# Mutating a minibinder against tropomodulin

Our target was tropomodulin from Strongyloidea, possibly a single domain of it.

Target sequence: MNENRIISWEEAERILMDTSSAPVKSSLPEQVRPTEPDNDTDVDQCIQKLLDNDPHLKEINLNNMKRTPIPQIRRLLEAMAYNEHCERLSLANMGLYDNDIAVLLTVIEMNTALRKLNLETNYLSGDFFAKLFRAALV

Starting binder sequence: SEEEEEEKLFEKARKLFQKALKKAFSGGGKARADVRVEPNPEDGSGEIRYSFSLERGDEEEELSEEERERKFRELLRAFNRLVEAARRLVRR

Computed backbone of the complex, before any changes:
């Protein structure tokens, strides 16, 4: 009967008080400020290595690469679906919208090697994230 | 004030969402997700920002289809409440 563990309002207030000392008053949005240096990842090379199932390609980092053409990103995601070795994919702060990476939902369902996926600081909607939760849990 | 009450409700919804998220992925998979309300620097309006990071474990797989669906519905309910609370902050 664990489904009845709804946090009471009093519990939520106690939790809020415990976290109220955390820096909740960020003066500026921290998520729009990249904390990592700019990337110069060769996306075509990554795509080719993914298709070749290269066992040495464990991580692909495209963070902050806002100029990457959307079709190129989609090709990379399609290559990820069949890949058995790449464990980490980072697509943070790339100016992506839901339709740009809709194929990612299929990738999450098919791919068994990917363990970490970063989509922070994009323009993805709540509806897209709900679909991601479904894909990740199913 | 009313603004302070809406912020408290948002943070309560955020905590409940994080708890539901942990429960949904407790079986070895891990996900980090958050909903934040940030000022838009161009016009000072609020924006809703979503983040998601998934980390899968090797071992967890023993959940029945019914159990996964129940966890998904609980997570989705908590997520929708959090998004709605965030929308109220943005429209203020």
């Amino acid at each position: 009967m664990n489904e009845n563990r709804i946090i009471s309002w009093e519990e939520a207030e106690r939790i809020l008080m415990d976290t109220s000392s955390a820096p909740v008053k960020s003066s500026l949005p921290e998520q729009v400020r990249p904390t990592e240096p700019d990337n110069d990842t060769d996306v075509d090379q990554c795509i080719q290595k993914l298709l070749d199932n290269d066992p040495h390609l464990k991580e692909i980092n495209l963070n902050n690469m806002k100029r990457t053409p959307i079709p190129q990103i989609r090709r990379l995601l399609e290559a990820m679906a069949y890949n058995e070795h790449c464990e980490r994919l980072s697509l943070a702060n790339m100016g992506l919208y839901d339709n740009d990476i809709a194929v990612l939902l299929t990738v999450i369902e098919m791919n068994t090697a990917l363990r970490k996926l970063n989509l922070e600081t994009n323009y993805l909607s709540g509806d897209f994230f709900a679909k991601l939760f479904r894909a990740a849990l199913v | 004030s009313e603004e302070e009450e809406e912020e408290k409700l948002f943070e309560k919804a955020r905590k409940l969402f994080q708890k539901a998220l942990k429960k949904a992925f407790s079986g070895g998979g891990k996900a980090r997700a958050d909903v934040r309300v940030e000022p838009n620097p161009e016009d000072g309006s609020g924006e809703i920002r979503y983040s998601f990071s998934l980390e899968r474990g090797d071992e967890e797989e023993e959940l029945s289809e019914e159990e996964r669906e129940r966890k998904f519905r609980e997570l989705l309910r908590a997520f929708n409440r959090l998004v709605e609370a965030a929308r109220r902050l943005v429209r203020r």

Every structure and binding effect here was inferred by computation, not measured.

## Trial 1: F72L

We began in the binder's second helix with F72L, where the phenylalanine rested against target F133, R134 and L137. Predicted binding after F72L was about the same, so the starting design remained the incumbent, our best so far.

Leucine reached the same residues, suggesting that this patch did not require a ring. The pose shifted, however, and binder D58 lost its salt bridge to target R115.

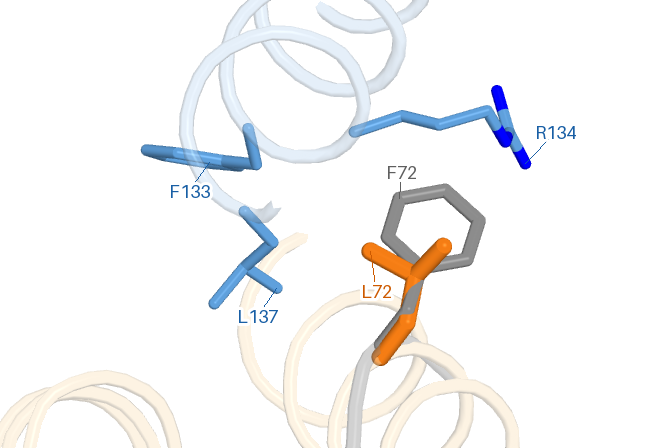
F72L beside target F133, R134 and L137, with the old side chain gray, the new one orange and target residues blue. The close-ups each come from a single predicted structure, whose polar contacts are dashed; the description keeps to bonds found in a majority of the models.

## Trial 2: Y50K

Next came Y50K on the binder's second strand, where tyrosine lay against target S125, G126 and F129. As for its effect, the mutant was predicted to bind more tightly, and it became the incumbent.

In a shifted pose, lysine kept the contact with F129. Its slender, flexible chain may have fitted the start of that target helix more comfortably than a rigid ring.

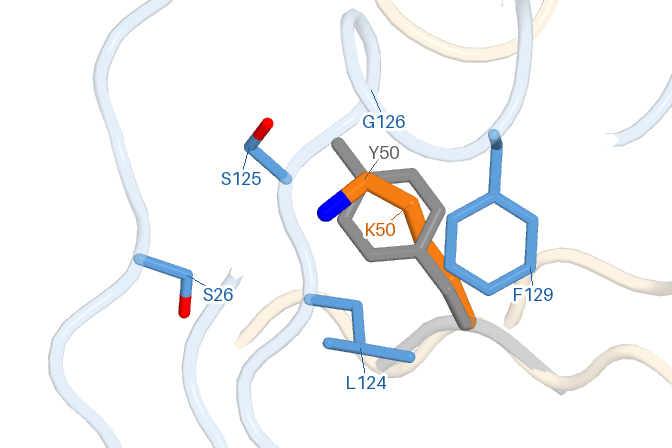
Y50K with target L124, S125, G126 and F129.

## Trial 3: F25Y/L54V

In F25Y/L54V, binder loop residue F25 had leaned on target A136 and L137, while strand residue L54 only grazed target I108, R115, K116, L117 and A136. What we modeled here appeared to impair binding severely.

No reliable pose emerged. A hydroxyl on a nonpolar patch could have been costly, as could a shorter strand side chain, but this trial could not separate them.

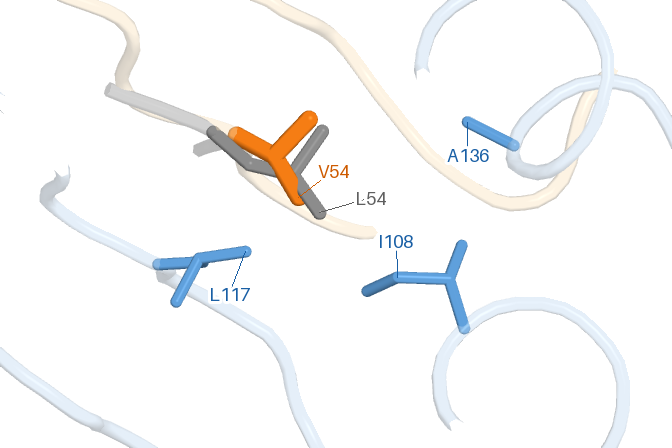
L54V with target I108, L117 and A136.

## Trial 4: A24F/F72I

A24F/F72I enlarged a first-helix alanine that brushed target L137 and replaced the binder ring lying on target F133, R134 and L137. In this model, the pair left the binder far worse at binding.

The complex could not be placed with confidence. Leucine had been tolerated at 72, so losing the ring seemed an insufficient explanation. Crowding at 24 or isoleucine's branching near the backbone were both plausible.

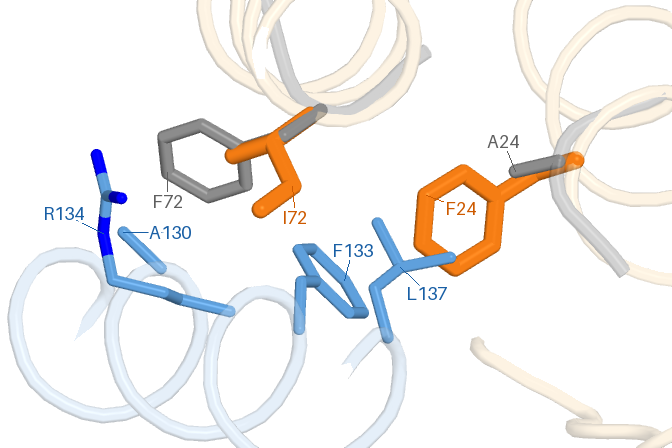
F72I and A24F laid onto the earlier pose, with target A130, F133, R134 and L137.

## Trial 5: F52N/F72T

F52N/F72T changed binder F52, which sat among target L117, F129, L132 and F133, along with F72 on target F133, R134 and L137. With these mutations, the predicted association deteriorated sharply.

There was no dependable pose. Both put small polar groups against a largely hydrophobic surface, probably a poor exchange, though neither was tested alone.

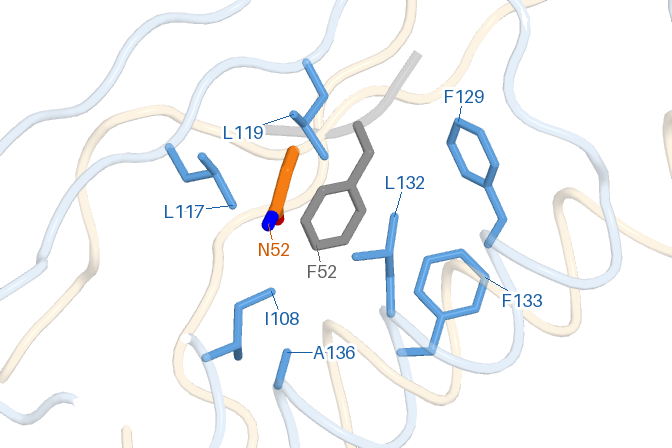
F52N laid onto the earlier pose, with target L117, F129, L132 and F133.

## Trial 6: L9E/F52L/E69F

Then came L9E/F52L/E69F. Binder L9 had no stable target contact, F52 occupied the hydrophobic cluster around target F129, and second-helix E69 formed a salt bridge with target R134. Predicted binding afterward was much weaker.

The pose was uncertain. Leucine may have underfilled the cluster, but removing the salt bridge or putting a charge at 9 could also have mattered.

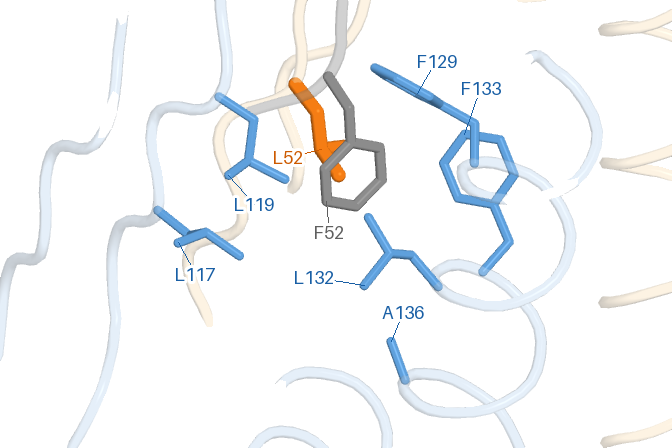
F52L with target L117, F129, L132 and F133.

## Trial 7: L75P

L75P replaced a leucine in the binder's second helix that touched target F133. This variant was expected to bind far more loosely.

It yielded no trustworthy pose. Proline lacks the amide hydrogen needed for helical hydrogen bonding, so it probably distorted the helix carrying binder F72, L76 and F79, besides removing the leucine's own contact.

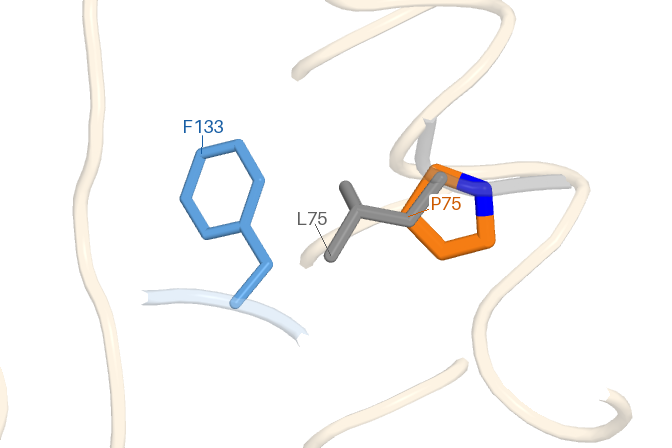
L75P laid onto the earlier pose, with target F133.

## Trial 8: E69L

E69L changed just the binder glutamate paired with target R134. Modeled on its own, it appeared to impair binding.

The pose shifted, leucine settled against target I7 and W9, and binder A24 regained a contact with target L137. That packing apparently did not repay the loss of the salt bridge.

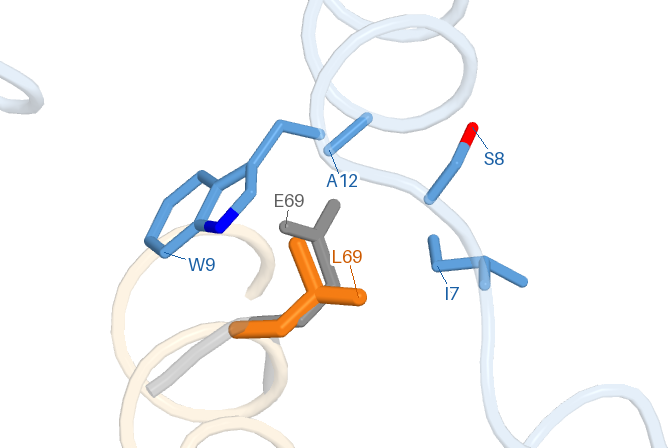
E69L with target I7 and W9.

## Trial 9: L54V

We returned to L54V, now alone, at the binder leucine lightly touching target I108, L117, A136 and their neighbors. In the model, it left the binder much worse at binding.

No convincing pose remained, so this mutation was enough to account for trial 3, leaving F25Y unjudged. Valine generally suits strands, so leucine's extra reach may have mattered, although such light contacts hardly explained so large an effect.

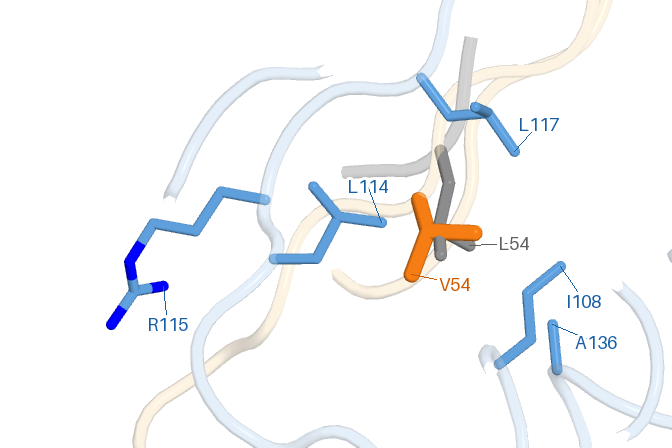
L54V with target I108, R115, L117 and A136.

## Trial 10: L16R/R49Q

L16R/R49Q involved the binder's first helix and second strand, at positions with no persistent target contact. With this pair, the predicted association improved, giving us a new incumbent.

The pose shifted and Q49 just brushed target T121, while R16 still lacked a lasting partner. The contacts did not explain the gain.

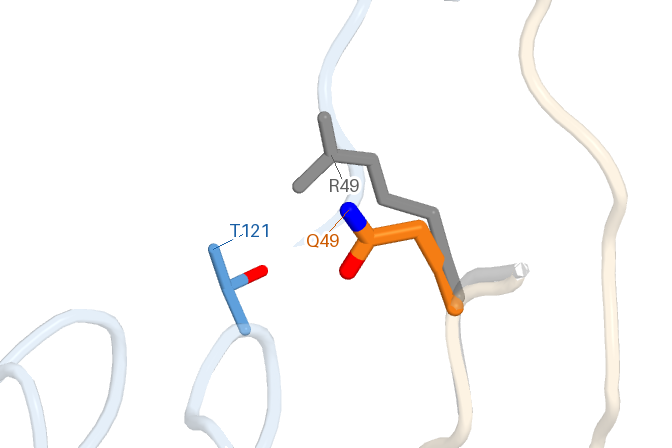
R49Q with target T121.

## Trial 11: K50R/E69V

In K50R/E69V, binder K50 had lain against target S125 and F129, and E69 had paired with target R134. Computed binding after these mutations was far weaker.

The binder adopted a different pose, with R50 on target G126 and F129 and V69 on target V138. Losing the salt bridge had already looked costly, so we could not tell whether arginine's broader tip added to the damage.

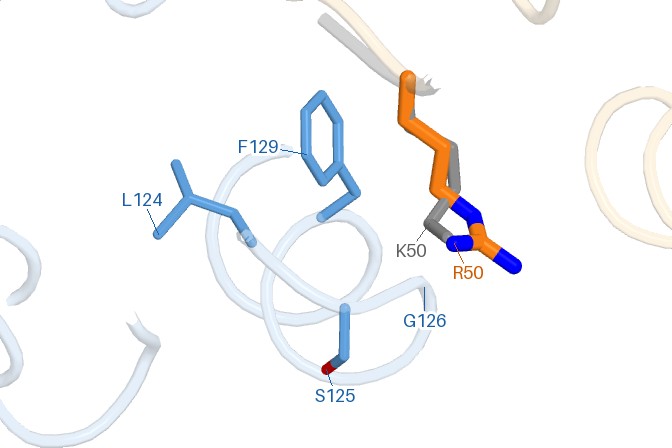
K50R with target S125, G126 and F129.

## Trial 12: A33E/R36H

A33E/R36H took us to the binder's first strand, where A33 touched target F133 and R36 formed a salt bridge with target E120. For this pair, the prediction was much looser binding.

No pose could be trusted. Glutamate brought charge to a hydrophobic contact, while histidine, shorter and mostly neutral, was unlikely to preserve the bridge. Either could have been responsible.

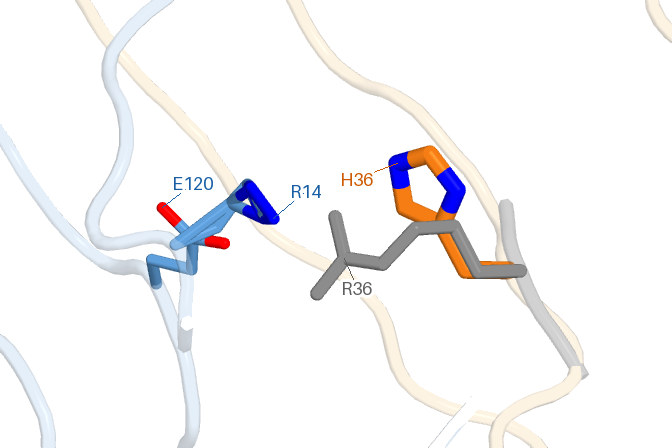
R36H laid onto the earlier pose, with target R14 and E120.

## Trial 13: F25L/E69D

F25L/E69D trimmed binder F25, on target A136 and L137, and binder E69, opposite target R134. When modeled, the combination appeared to impair binding greatly.

The binder found no well-defined placement. Both mutations preserved chemical character, so reach or shape may have mattered at one site or both.

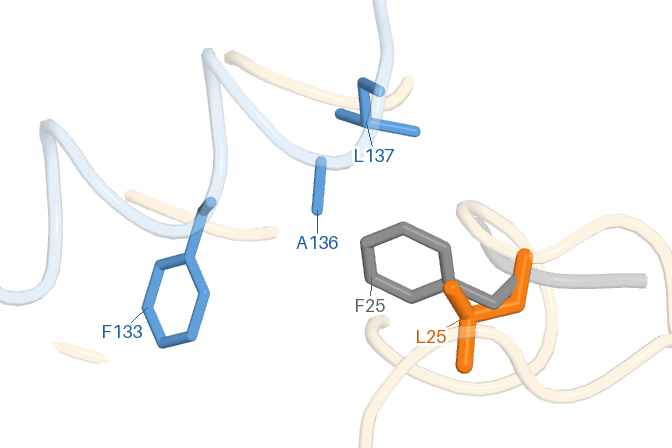
F25L laid onto the earlier pose, with target F133, A136 and L137.

## Trial 14: G29M/S53Y/V83L

Next was G29M/S53Y/V83L. Binder G29, in a loop, and V83, in the second helix, had no regular target partners, while strand residue S53 skimmed target L117. In this model, the trio left the binder better at binding, and it became the incumbent.

In a shifted pose, Y53 lay against target N118 and E120 and hydrogen-bonded to E120. L83 grazed target G126, and M29 made no lasting contact. Tyrosine, offering a flat ring and a hydroxyl to a polar surface, was the likeliest contributor, but it was never isolated.

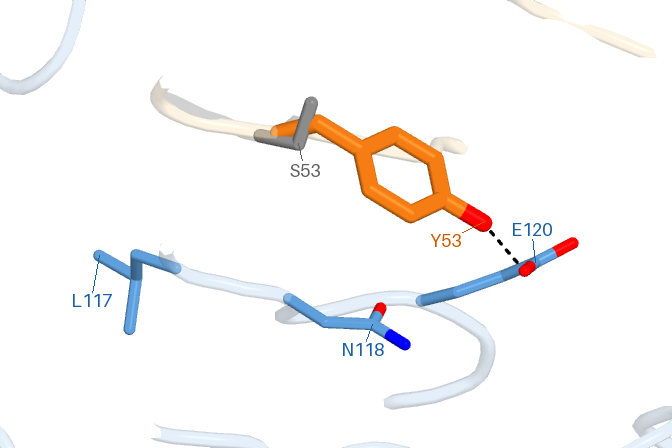
S53Y with target L117, N118 and E120.

## Trial 15: R36Y/F52S/R81N

In R36Y/F52S/R81N, binder R36 had paired with target E120, and R81 had no consistent target contact. Binder F52 had nestled among target L119, F129, L132 and F133, its backbone hydrogen-bonded to L119. With these mutations, the modeled association deteriorated badly.

No credible pose was found. Serine presumably left a hydrophobic hollow unfilled, and tyrosine could not supply arginine's charge. Their shares of the loss remained unknown.

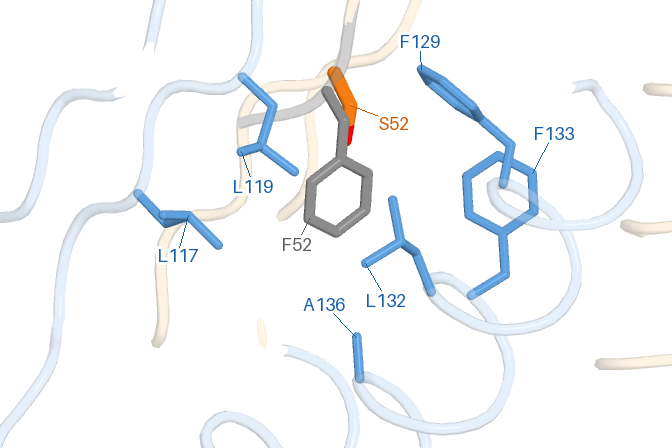
F52S laid onto the earlier pose, with target L119, F129, L132 and F133.

## Trial 16: K50Y

K50Y restored the original tyrosine. By now, binder K50 hydrogen-bonded to the backbone of target L124 and lay against target S125 and F129. Predicted binding after the reversal was much weaker.

Tyrosine touched target S125, G126 and F129 but lacked that hydrogen bond. As the pose shifted, binder Y53 traded target E120 for K116, and binder L54 lost its packing on target L117. Lysine thus seemed to help seat the whole strand.

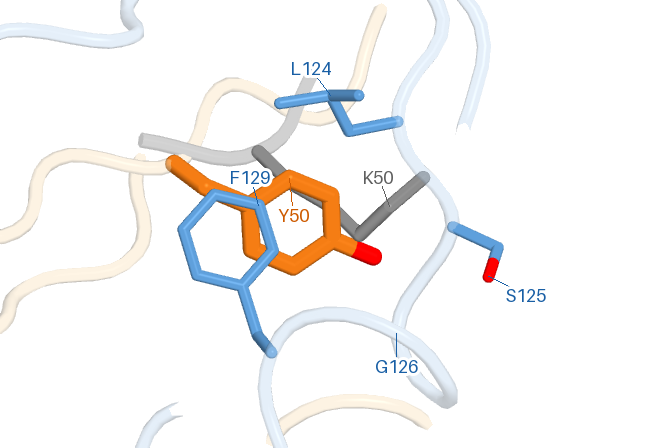
K50Y with target L124, S125, G126 and F129.

## Trial 17: G46K/F72L

G46K/F72L combined a second-strand glycine lacking stable target contacts with binder F72, now against target A130, F133, R134 and L137. This binder was predicted to hold the target more tightly, and it took over as incumbent.

The pose shifted, L72 kept those partners except A130, and K46 gained none. F72L alone had been neutral in an earlier background. Replacing glycine might have steadied the strand, but the contacts did not settle the cause.

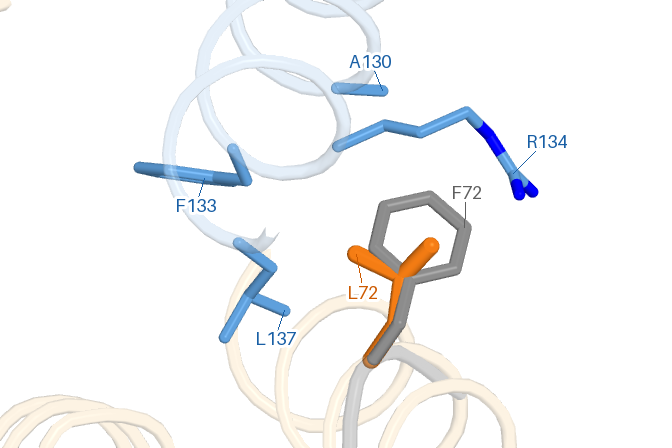
F72L with target A130, F133, R134 and L137.

## Trial 18: F79H

F79H swapped rings in the binder's second helix, where F79 covered target G126, F129 and F133. What we modeled appeared to impair binding markedly.

Histidine touched the same residues in a shifted pose. Its smaller, polar ring probably paid a price for shedding water against this nonpolar surface, so keeping the same neighbors was not enough.

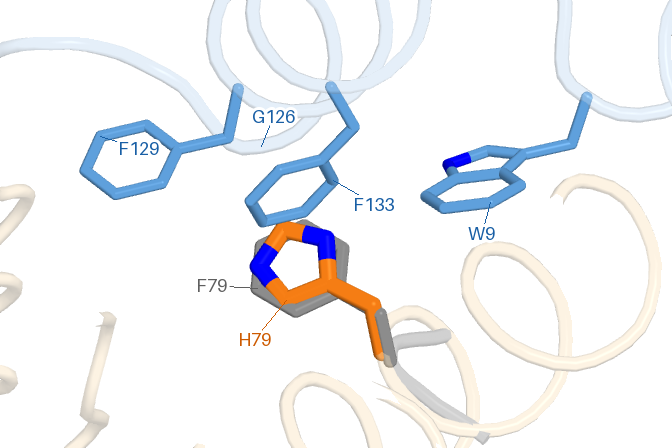
F79H with target G126, F129 and F133.

## Trial 19: E69Y/F79H/R87D

E69Y/F79H/R87D fell entirely within the binder's second helix. In this incumbent, neither E69 nor R87 held a steady target contact, while F79 covered target G126, F129 and F133. In the model, the mutations left the binder far worse at binding.

The pose shifted, Y69 met target V138, D87 found no partner, and H79 lost target F129. Binder Y53 also lost its hydrogen bond to target E120, and binder L54 and R68 lost packing on target L117 and L137, respectively. F79H alone could have accounted for the decline.

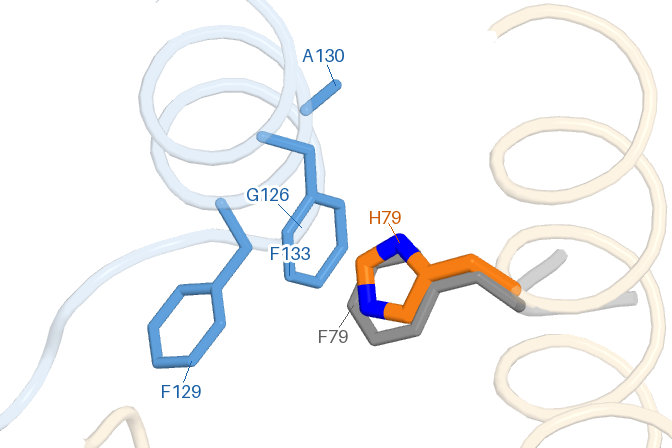
F79H with target G126, F129, A130 and F133.

## What this target wants

The best design came from trial 17 and carried L16R/G29M/G46K/R49Q/Y50K/S53Y/F72L/V83L. It had a confidently modeled interface and far better predicted binding than the start.

Final binder sequence: SEEEEEEKLFEKARKRFQKALKKAFSGGMKARADVRVEPNPEDGSKEIQKSFYLERGDEEEELSEEERERKLRELLRAFNRLLEAARRLVRR

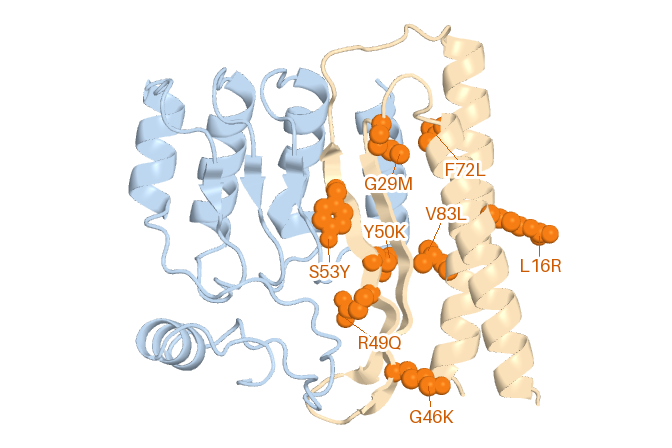
The final complex, with the target pale blue, the binder pale orange and side chains that differ from the start as orange spheres.

The predictions favored hydrophobic coverage of the target helix from G126 to L137. Binder F17, A33, F52, L72, L75 and F79 surrounded target F133, while binder L76 met target A130 and binder F25 covered target A136 and L137. Position 72 accepted leucine or phenylalanine, and 79 preferred phenylalanine to histidine. Every replacement of F25 or F52 fared poorly, though always alongside other mutations.

They also favored a binder strand paired with the target's backbone, through F52 to target L119 and L54 to target L117. That strand did best with leucine at 54 and lysine at 50, which reached the backbone of target L124.

Polar partners lined the edges. Binder R36 and Y53 engaged target E120, binder R56 and D58 held the target loop around R115, and binder R68 hydrogen-bonded to the backbone of target L137. Glutamate was preferred to leucine at 69, although its salt bridge did not persist in the final model.

Above all, the predictions argued against proline in the contacting helix, valine at 54, tyrosine at 50 and polar side chains on the target's hydrophobic face.